Q: The target is a bacterial DUF2237 domain-containing protein, with this sequence: MEMDESINVFGEALVGCGGDPVTGFFRDNKCNTSPQDVGSHTICIEASQQFLEFSRFKGNDLSTPRPEFNFDGIKPGDTWCLCAERWLEAYQGDRAPRVHLRKTHIKALEVVPIEILKKYALDLS

The starting binder is a nanobody: QVQLQESGGGLVQPGGSLRLSCAASGFTFSDYAMSWVRQAPGEGREWVSWITAIGGRIYYADSVKGRFTIARDNVKNTLYLLMDSLKSDDTAVYYCARIIFQDVVSTPERYWGQGTQVTVSS

The two are predicted to dock like this:
């Protein structure tokens, strides 16, 4: 399974998204992706309580531990490589979490326009 | 209730063409990525192709790349698979699937249609 080139939404080297809990489609703590990553785990978020509650309600529960998948659950403040379609869903529901653009893979732009992501950026200073 | 109805299968000779259709109802079709999956006799299910909700990303399995084309019509709530240069290895039941993304699971869950049979035989 070939990983797509590891570049962020600015065309620069993709920065790691986190390490606790372990995240990423490849579980390599970067929001890397491949053609087989149907969910497009490309958007590095900082989870909020509001988003986590919304995500659970929409059937993408990130709060409950899933030991069978080596997943300990996400708390507010944790970072996670979120499925791009799930970020878009949260945005449409006015519940989108903040994002780290330098840690977000350029392939996220196939789902969510950069101008929308910029409104939620933590790393535009 | 989510409903997916595949059609357009049939018997065709090698090198022939078919167009599969999948009529969707019971959900907002334009909000969901969709896929085609096939299952040959005695085999597991194989992801053939998928397309994002707005059509911006498309995937094809290596076995069908260059021969098959996925398309969607969000006005008619219909997913298509245009199959050209068909081979005997393409014989399978073809299923339409809605993709439900779950971050924790490595493979997203999907809702399956009822299927349409494609048989490629000389």
């Amino acid at each position: 399974m070939e990983m797509d080139e590891s570049i962020n939404v600015f065309g620069e080297a993709l920065v790691g998204c986190g390490g606790d809990p372990v995240t990423g489609f490849f579980r390599d703590n970067k929001c890397n992706t491949s053609p087989q990553d149907v969910g497009s785990h490309t958007i590095c978020i900082e989870a909020s309580q509001q988003f986590l509650e919304f995500s659970r309600f929409k059937g993408n529960d990130l709060s409950t531990p899933r030991p069978e998948f080596n997943f300990d659950g996400i708390k507010p403040g944790d970072t996670w490589c979120l499925c791009a379609e799930r970020w878009l869903e949260a945005y449409q529901g006015d519940r989108a979490p903040r994002v780290h653009l330098r840690k977000t893979h350029i392939k996220a732009l196939e789902v969510v326009p950069i101008e929308i992501l910029k409104k939620y950026a933590l790393d535009l200073s | 209730q989510v409903q997916l109805q595949e059609s357009g299968g049939g018997l065709v000779q090698p090198g022939g063409s078919l167009r599969l259709s999948c009529a969707a109802s019971g959900f907002t079709f334009s909000d969901y990525a969709m896929s085609w999956v096939r299952q040959a006799p005695g085999e597991g299910r194989e992801w053939v192709s998928w397309i994002t909700a707005i059509g911006g990303r498309i995937y094809y399995a290596d076995s069908v790349k260059g021969r098959f084309t996925i398309a969607r019509d969000n006005v008619k709530n219909t997913l298509y698979l245009l199959m050209d240069s068909l081979k005997s290895d393409d014989t399978a039941v073809y299923y339409c699937a809605r993709i439900i993304f779950q971050d924790v699971v490595s493979t997203p869950e999907r809702y399956w249609g009822q299927g349409t049979q494609v048989t490629v035989s000389s």

How does it sit on the target?

A: Mostly through its CDR3 loop. With each chain numbered sequentially, binder Asp103 hydrogen-bonds to target His41, Asn60, Trp80 and Cys83, while Phe101, Val104 and Val105 supply packing around it. In CDR2, Trp50 rests on target Val38, and Arg57 forms a salt bridge with target Glu110. These structures are predictions, and every change in binding comes from a model's assessment of them, not from measurement.

Q: The first trial changes binder Trp50 to Asp and Gln102 to Asn. What happens?

A: Predicted affinity decreases, so the start remains the working design. Trp50 covers target Val38, and Gln102 hydrogen-bonds to the backbone of target Gly59. Shorter side chains may lose both contacts, but the model cannot place this variant reliably.

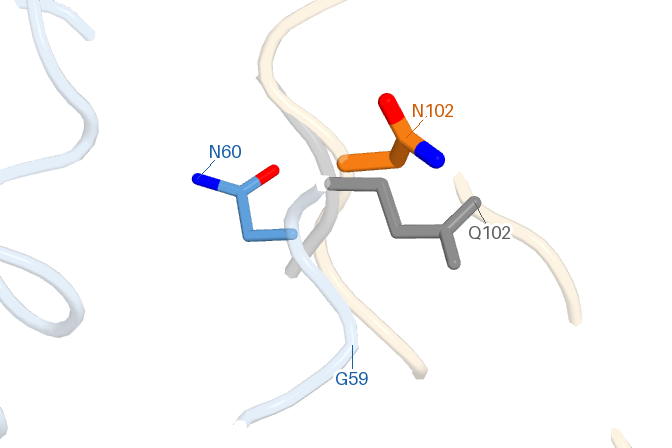
Gln102 to Asn near target Gly59 and Asn60, with the old side chain gray, the new one orange and target residues blue. These views use one predicted model apiece and draw its polar contacts as dashes; some don't hold up in repeat predictions, and the text doesn't count them.

Q: What about Tyr59 to Gly with Asp103 to Asn?

A: Predicted affinity is about the same, and neither substitution is kept. Tyr59 only grazes the target, so glycine has little to lose. Asn103 gives up side-chain hydrogen bonds to target Asn60 and Trp80, but keeps most of the packing and adds a bond to the backbone of target Cys81. Its similar shape and polarity may let it stand in.

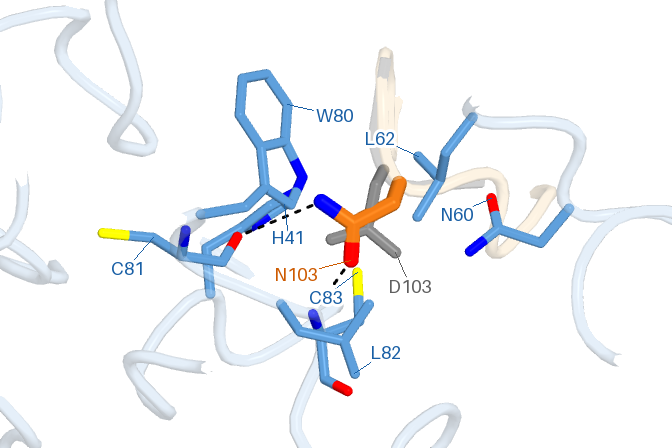
Asp103 to Asn among target His41, Asn60, Trp80, Cys81 and Cys83.

Q: And Gly55 to Ser?

A: This variant is more likely to bind, by the model, and becomes the working design. Where glycine has no lasting contact, serine hydrogen-bonds to target Glu85. Neighbouring binder Ile54 also settles against Leu88, Glu89 and Gln92 on the same target helix, suggesting that the small hydroxyl helps seat the loop.

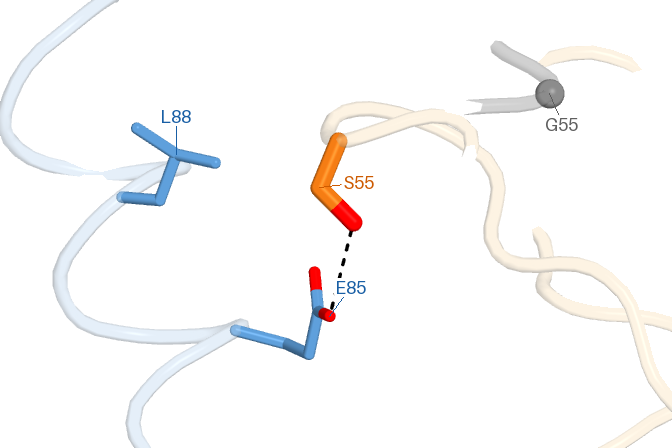
Gly55 to Ser near target Glu85 and Leu88, with the old binder laid onto the new pose.

Q: How does Ser55 to Phe with Val104 to Ile fare?

A: Predicted affinity decreases sharply, and both are dropped. Phenylalanine lacks the hydroxyl that bonds to target Glu85, and isoleucine adds bulk where Val104 meets target Phe71. Either could matter, since no dependable pose emerges.

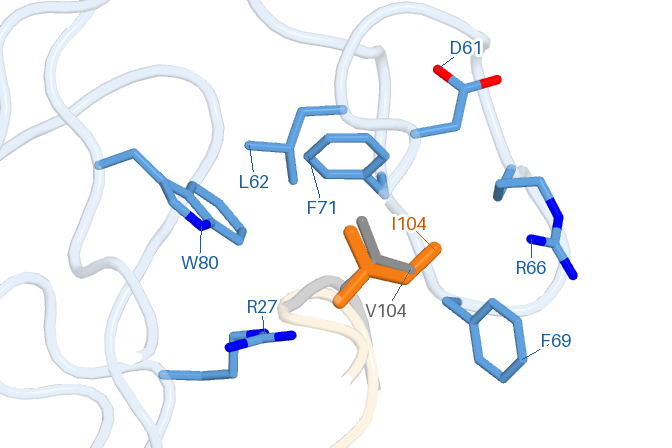
Val104 to Ile near target Arg27, Phe69, Phe71 and Trp80.

Q: What comes of Thr52 to Tyr and Ile54 to Tyr?

A: Predicted affinity increases, and both join the working design. Tyr52 keeps threonine's packing on target Glu85 and adds a hydrogen bond to the backbone of target Val38. Tyr54 lies along the helix as isoleucine does, while also bonding to target Glu89 and, through its backbone, Glu85. Adding polar bonds to existing packing plausibly helps, though this trial cannot divide the credit.

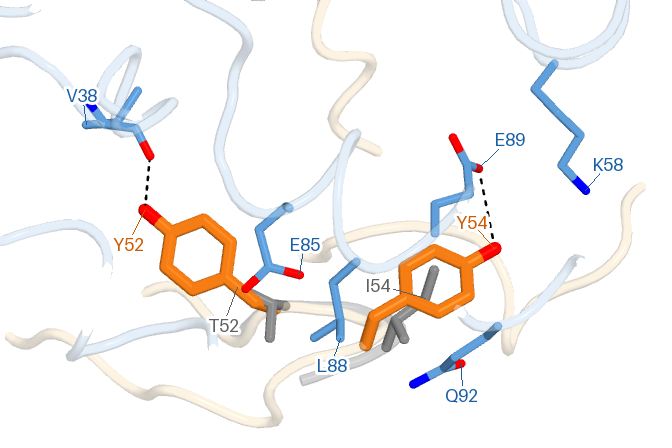
Thr52 to Tyr and Ile54 to Tyr near target Val38, Glu85, Leu88 and Glu89.

Q: Next is Phe101 to Ser with Asp103 to Thr. What is the result?

A: By the model, the variant is far less likely to bind, so it is set aside. Its placement is uncertain. Serine probably cannot cover target Val38, Gly39 and Cys83 as the ring does, and branched threonine may not reproduce aspartate's hydrogen bonds.

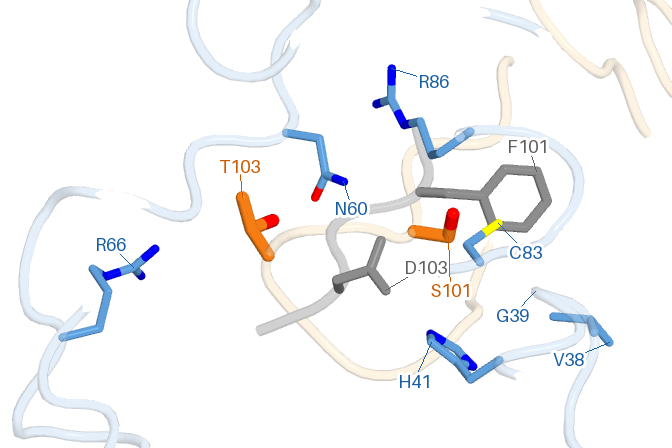
Phe101 to Ser and Asp103 to Thr near target Val38, Asn60 and Cys83, with the variant laid onto the earlier design's pose.

Q: And Phe101 to Ile with Ser106 to Pro?

A: The pair increases predicted affinity and is carried forward. Ile101 keeps the backbone bond to target Arg86 and the packing on Cys83, trading target Val38 and Gly39 for Glu85. Position 106 moves from target Phe25 to Phe69, and binder Asp103 regains contacts with target His41 and Leu62. Proline may steady the loop, but neither substitution is tested alone.

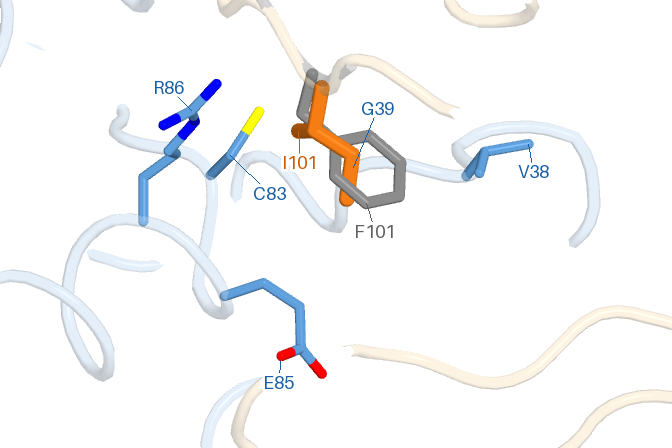
Phe101 to Ile near target Val38, Cys83, Glu85 and Arg86.

Q: What does Ser55 to Tyr do?

A: It decreases predicted affinity greatly, so serine stays. The ring reaches target Leu88, Val111 and Pro113, but serine's hydrogen bonds to target Glu85 disappear. So do the links from binder Tyr54 to target Glu89 and from binder Asp31 to target Lys58. The added packing apparently cannot repay those polar losses.

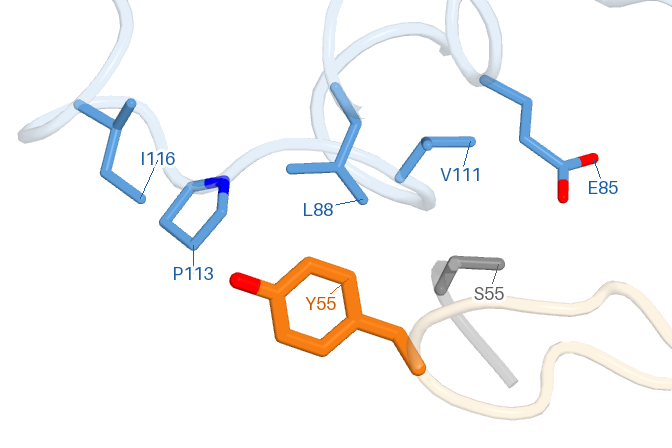
Ser55 to Tyr near target Glu85, Leu88, Val111 and Pro113.

Q: How about Tyr52 to Met with Asp103 to Tyr?

A: Predicted affinity decreases steeply, leaving the working design unchanged. Methionine has no hydroxyl for the backbone of target Val38, and tyrosine may be too large for aspartate's place beside target Trp80. Without a trustworthy pose, both explanations are inferences.

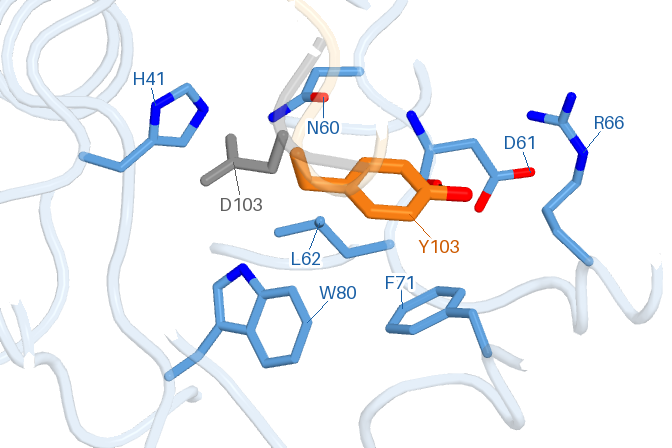
Asp103 to Tyr near target His41, Asn60, Leu62 and Trp80.

Q: What follows from Ser55 to Lys and Asp103 to Val?

A: The model rates this variant much less likely to bind, and it is not kept. Its contacts are unresolved. Lysine could in principle pair with target Glu85, but is much longer than serine, while valine's side chain cannot hydrogen-bond to target Asn60 or Trp80.

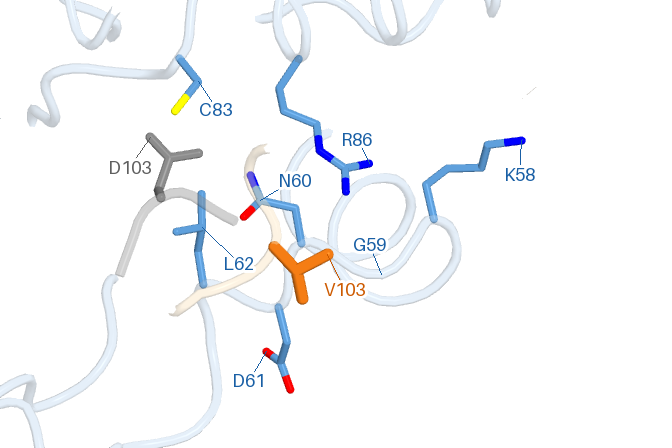
Asp103 to Val near target Asn60, Leu62 and Cys83, with the variant laid onto the earlier design's pose.

Q: And Tyr54 to Arg with Val104 to Met?

A: Predicted affinity holds roughly level, so the working design stands. Arg54 keeps the helix packing and forms a salt bridge with target Glu89, but brings its positive charge near target Lys58, which loses its bridge to binder Asp31. Met104 keeps target Phe71 and exchanges Trp80 for Arg27, Arg66 and Phe69. The gains and losses may cancel.

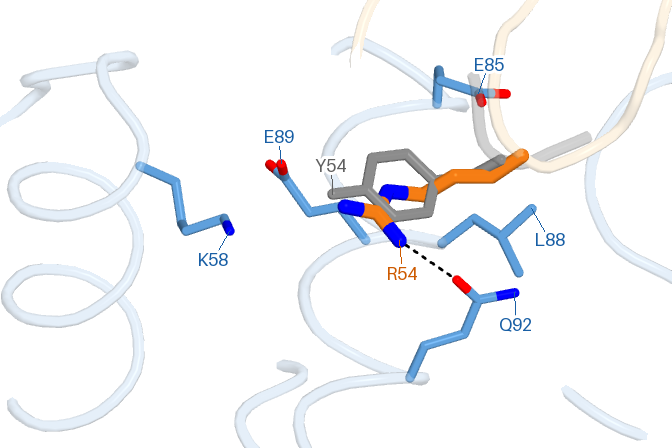
Tyr54 to Arg near target Lys58, Glu85, Glu89 and Gln92.

Q: What happens with Asp103 to Gly and Val104 to Thr?

A: There is a large decrease in predicted affinity, and both are discarded. The model finds no convincing pose. Glycine removes the side chain that bonds to target Asn60, Trp80 and Cys83, and threonine puts a hydroxyl where valine meets aromatic rings, so each could contribute.

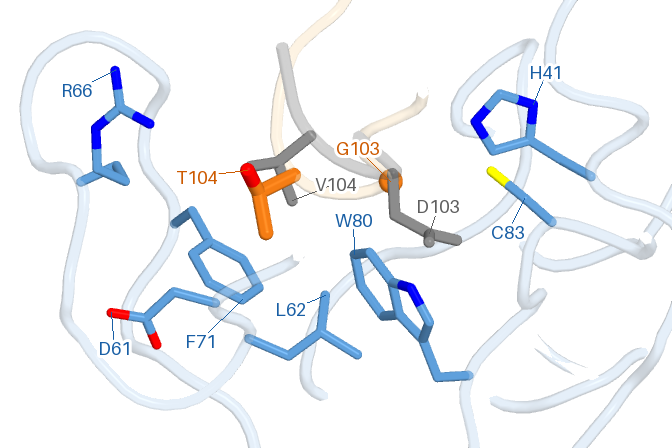
Asp103 to Gly and Val104 to Thr near target His41, Phe71, Trp80 and Cys83.

Q: What about Tyr54 to Ile alone?

A: It is about as likely to bind, by the model, and tyrosine is retained. Isoleucine still presses against target Leu88 and Glu89, without the hydrogen bond to Glu89 or the contact with Gln92. Covering the helix therefore seems to matter more than that bond.

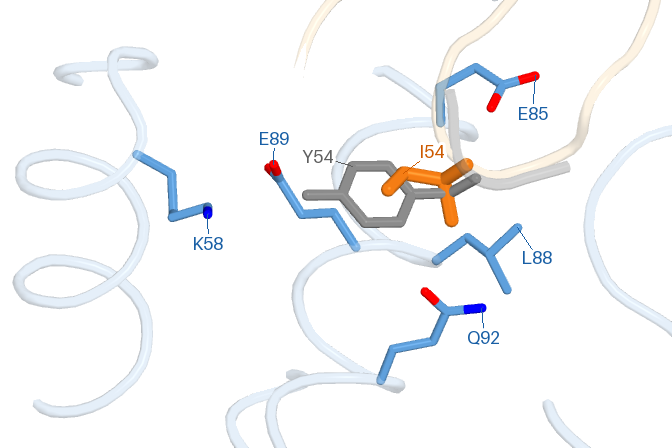
Tyr54 to Ile near target Leu88, Glu89 and Gln92.

Q: How does Tyr52 to Thr with Ile100 to Gln compare?

A: Predicted affinity increases, and the working design takes both. Thr52 gives up the bond to target Val38 for one to target Glu85, which the backbone of binder Tyr54 also engages again. Gln100, like isoleucine, only brushes target Arg86, and now Gly59 too. Closer bonding around Glu85 may explain the gain, but the two effects are not separated.

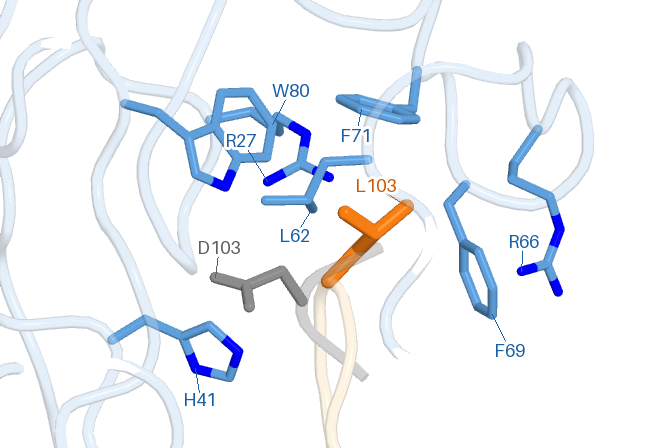
Asp103 to Leu, from a separate trial, near target His41, Leu62, Phe71 and Trp80.

Q: That skips a trial that comes just before it, on the working design that still has Tyr52 and Ile100: Tyr52 to Phe with Asp103 to Leu. How does that one fare?

A: Predicted affinity decreases heavily, and neither is kept. No reliable pose is available, but both substitutions remove hydrogen-bonding groups: the hydroxyl that reaches target Val38 and the carboxylate that meets target Asn60 and Trp80. The working design thus goes forward with Thr52 and Gln100.

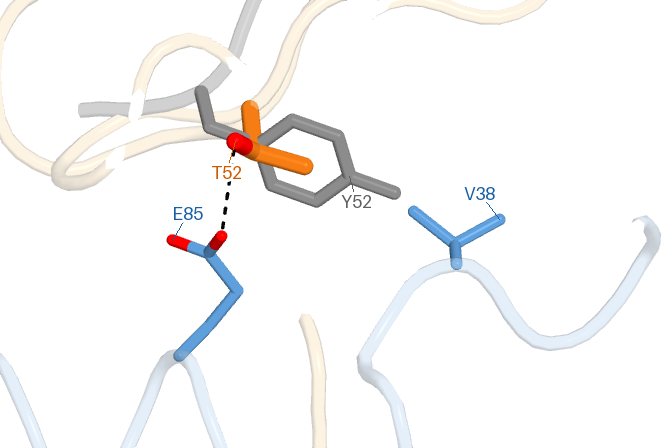
Tyr52 to Thr near target Val38 and Glu85.

Q: On that design, what does Ser55 to Gly do?

A: The variant is far less likely to bind, by the model, and serine remains. Glycine keeps the backbone bond to target Glu85 but loses the side-chain bond and the packing on target Val111. A new salt bridge from binder Arg57 to Glu85 apparently does not compensate.

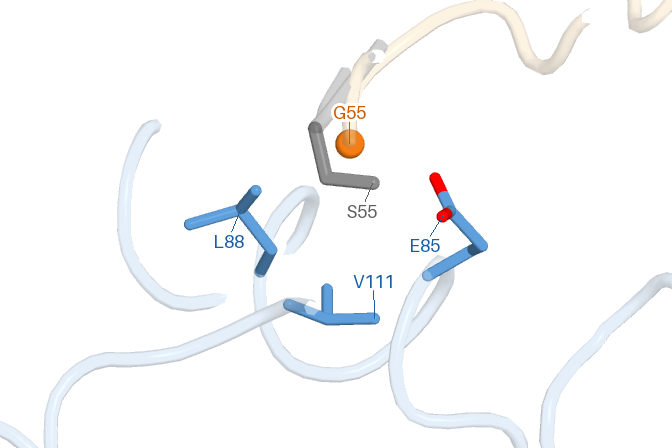
Ser55 to Gly near target Glu85, Leu88 and Val111.

Q: Which design is best overall?

A: The one carrying Ile54 to Tyr, Gly55 to Ser, Ile100 to Gln, Phe101 to Ile and Ser106 to Pro, with predicted affinity far above the start: QVQLQESGGGLVQPGGSLRLSCAASGFTFSDYAMSWVRQAPGEGREWVSWITAYSGRIYYADSVKGRFTIARDNVKNTLYLLMDSLKSDDTAVYYCARIQIQDVVPTPERYWGQGTQVTVSS

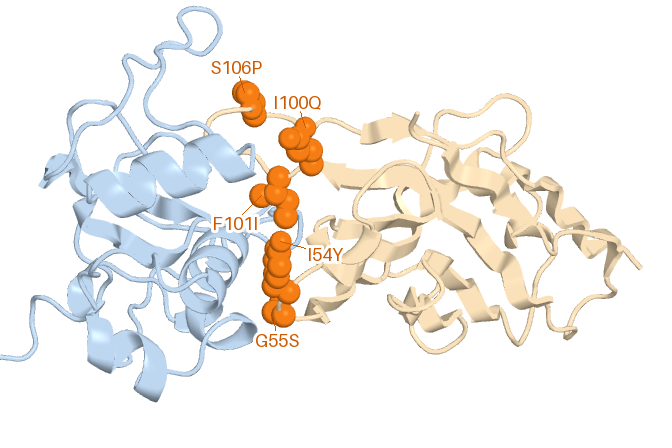
The final complex, with the target pale blue, the binder pale orange and side chains that differ from the start as orange spheres.

Q: What does this target want from a binder?

A: In CDR2, the predictions favor small hydroxyl side chains around target Glu85. Ser55 has the clearest support, with Thr52 bonding alongside it. Position 54 is more tolerant, provided it covers the helix at target Leu88 and Glu89.

In CDR3, they favor a compact polar residue at 103, aspartate or perhaps asparagine, among target His41, Asn60, Trp80 and Cys83. Nonpolar residues flank it, with Ile101 against target Val38 and Cys83, and Val104, Val105 and Pro106 on the target's aromatic patch of Phe69, Phe71 and Trp80.

They disfavor glycine or bulky residues at 55. Replacing Asp103 with glycine, threonine or a hydrophobic residue also looks worth avoiding, although each such variant carries a second substitution.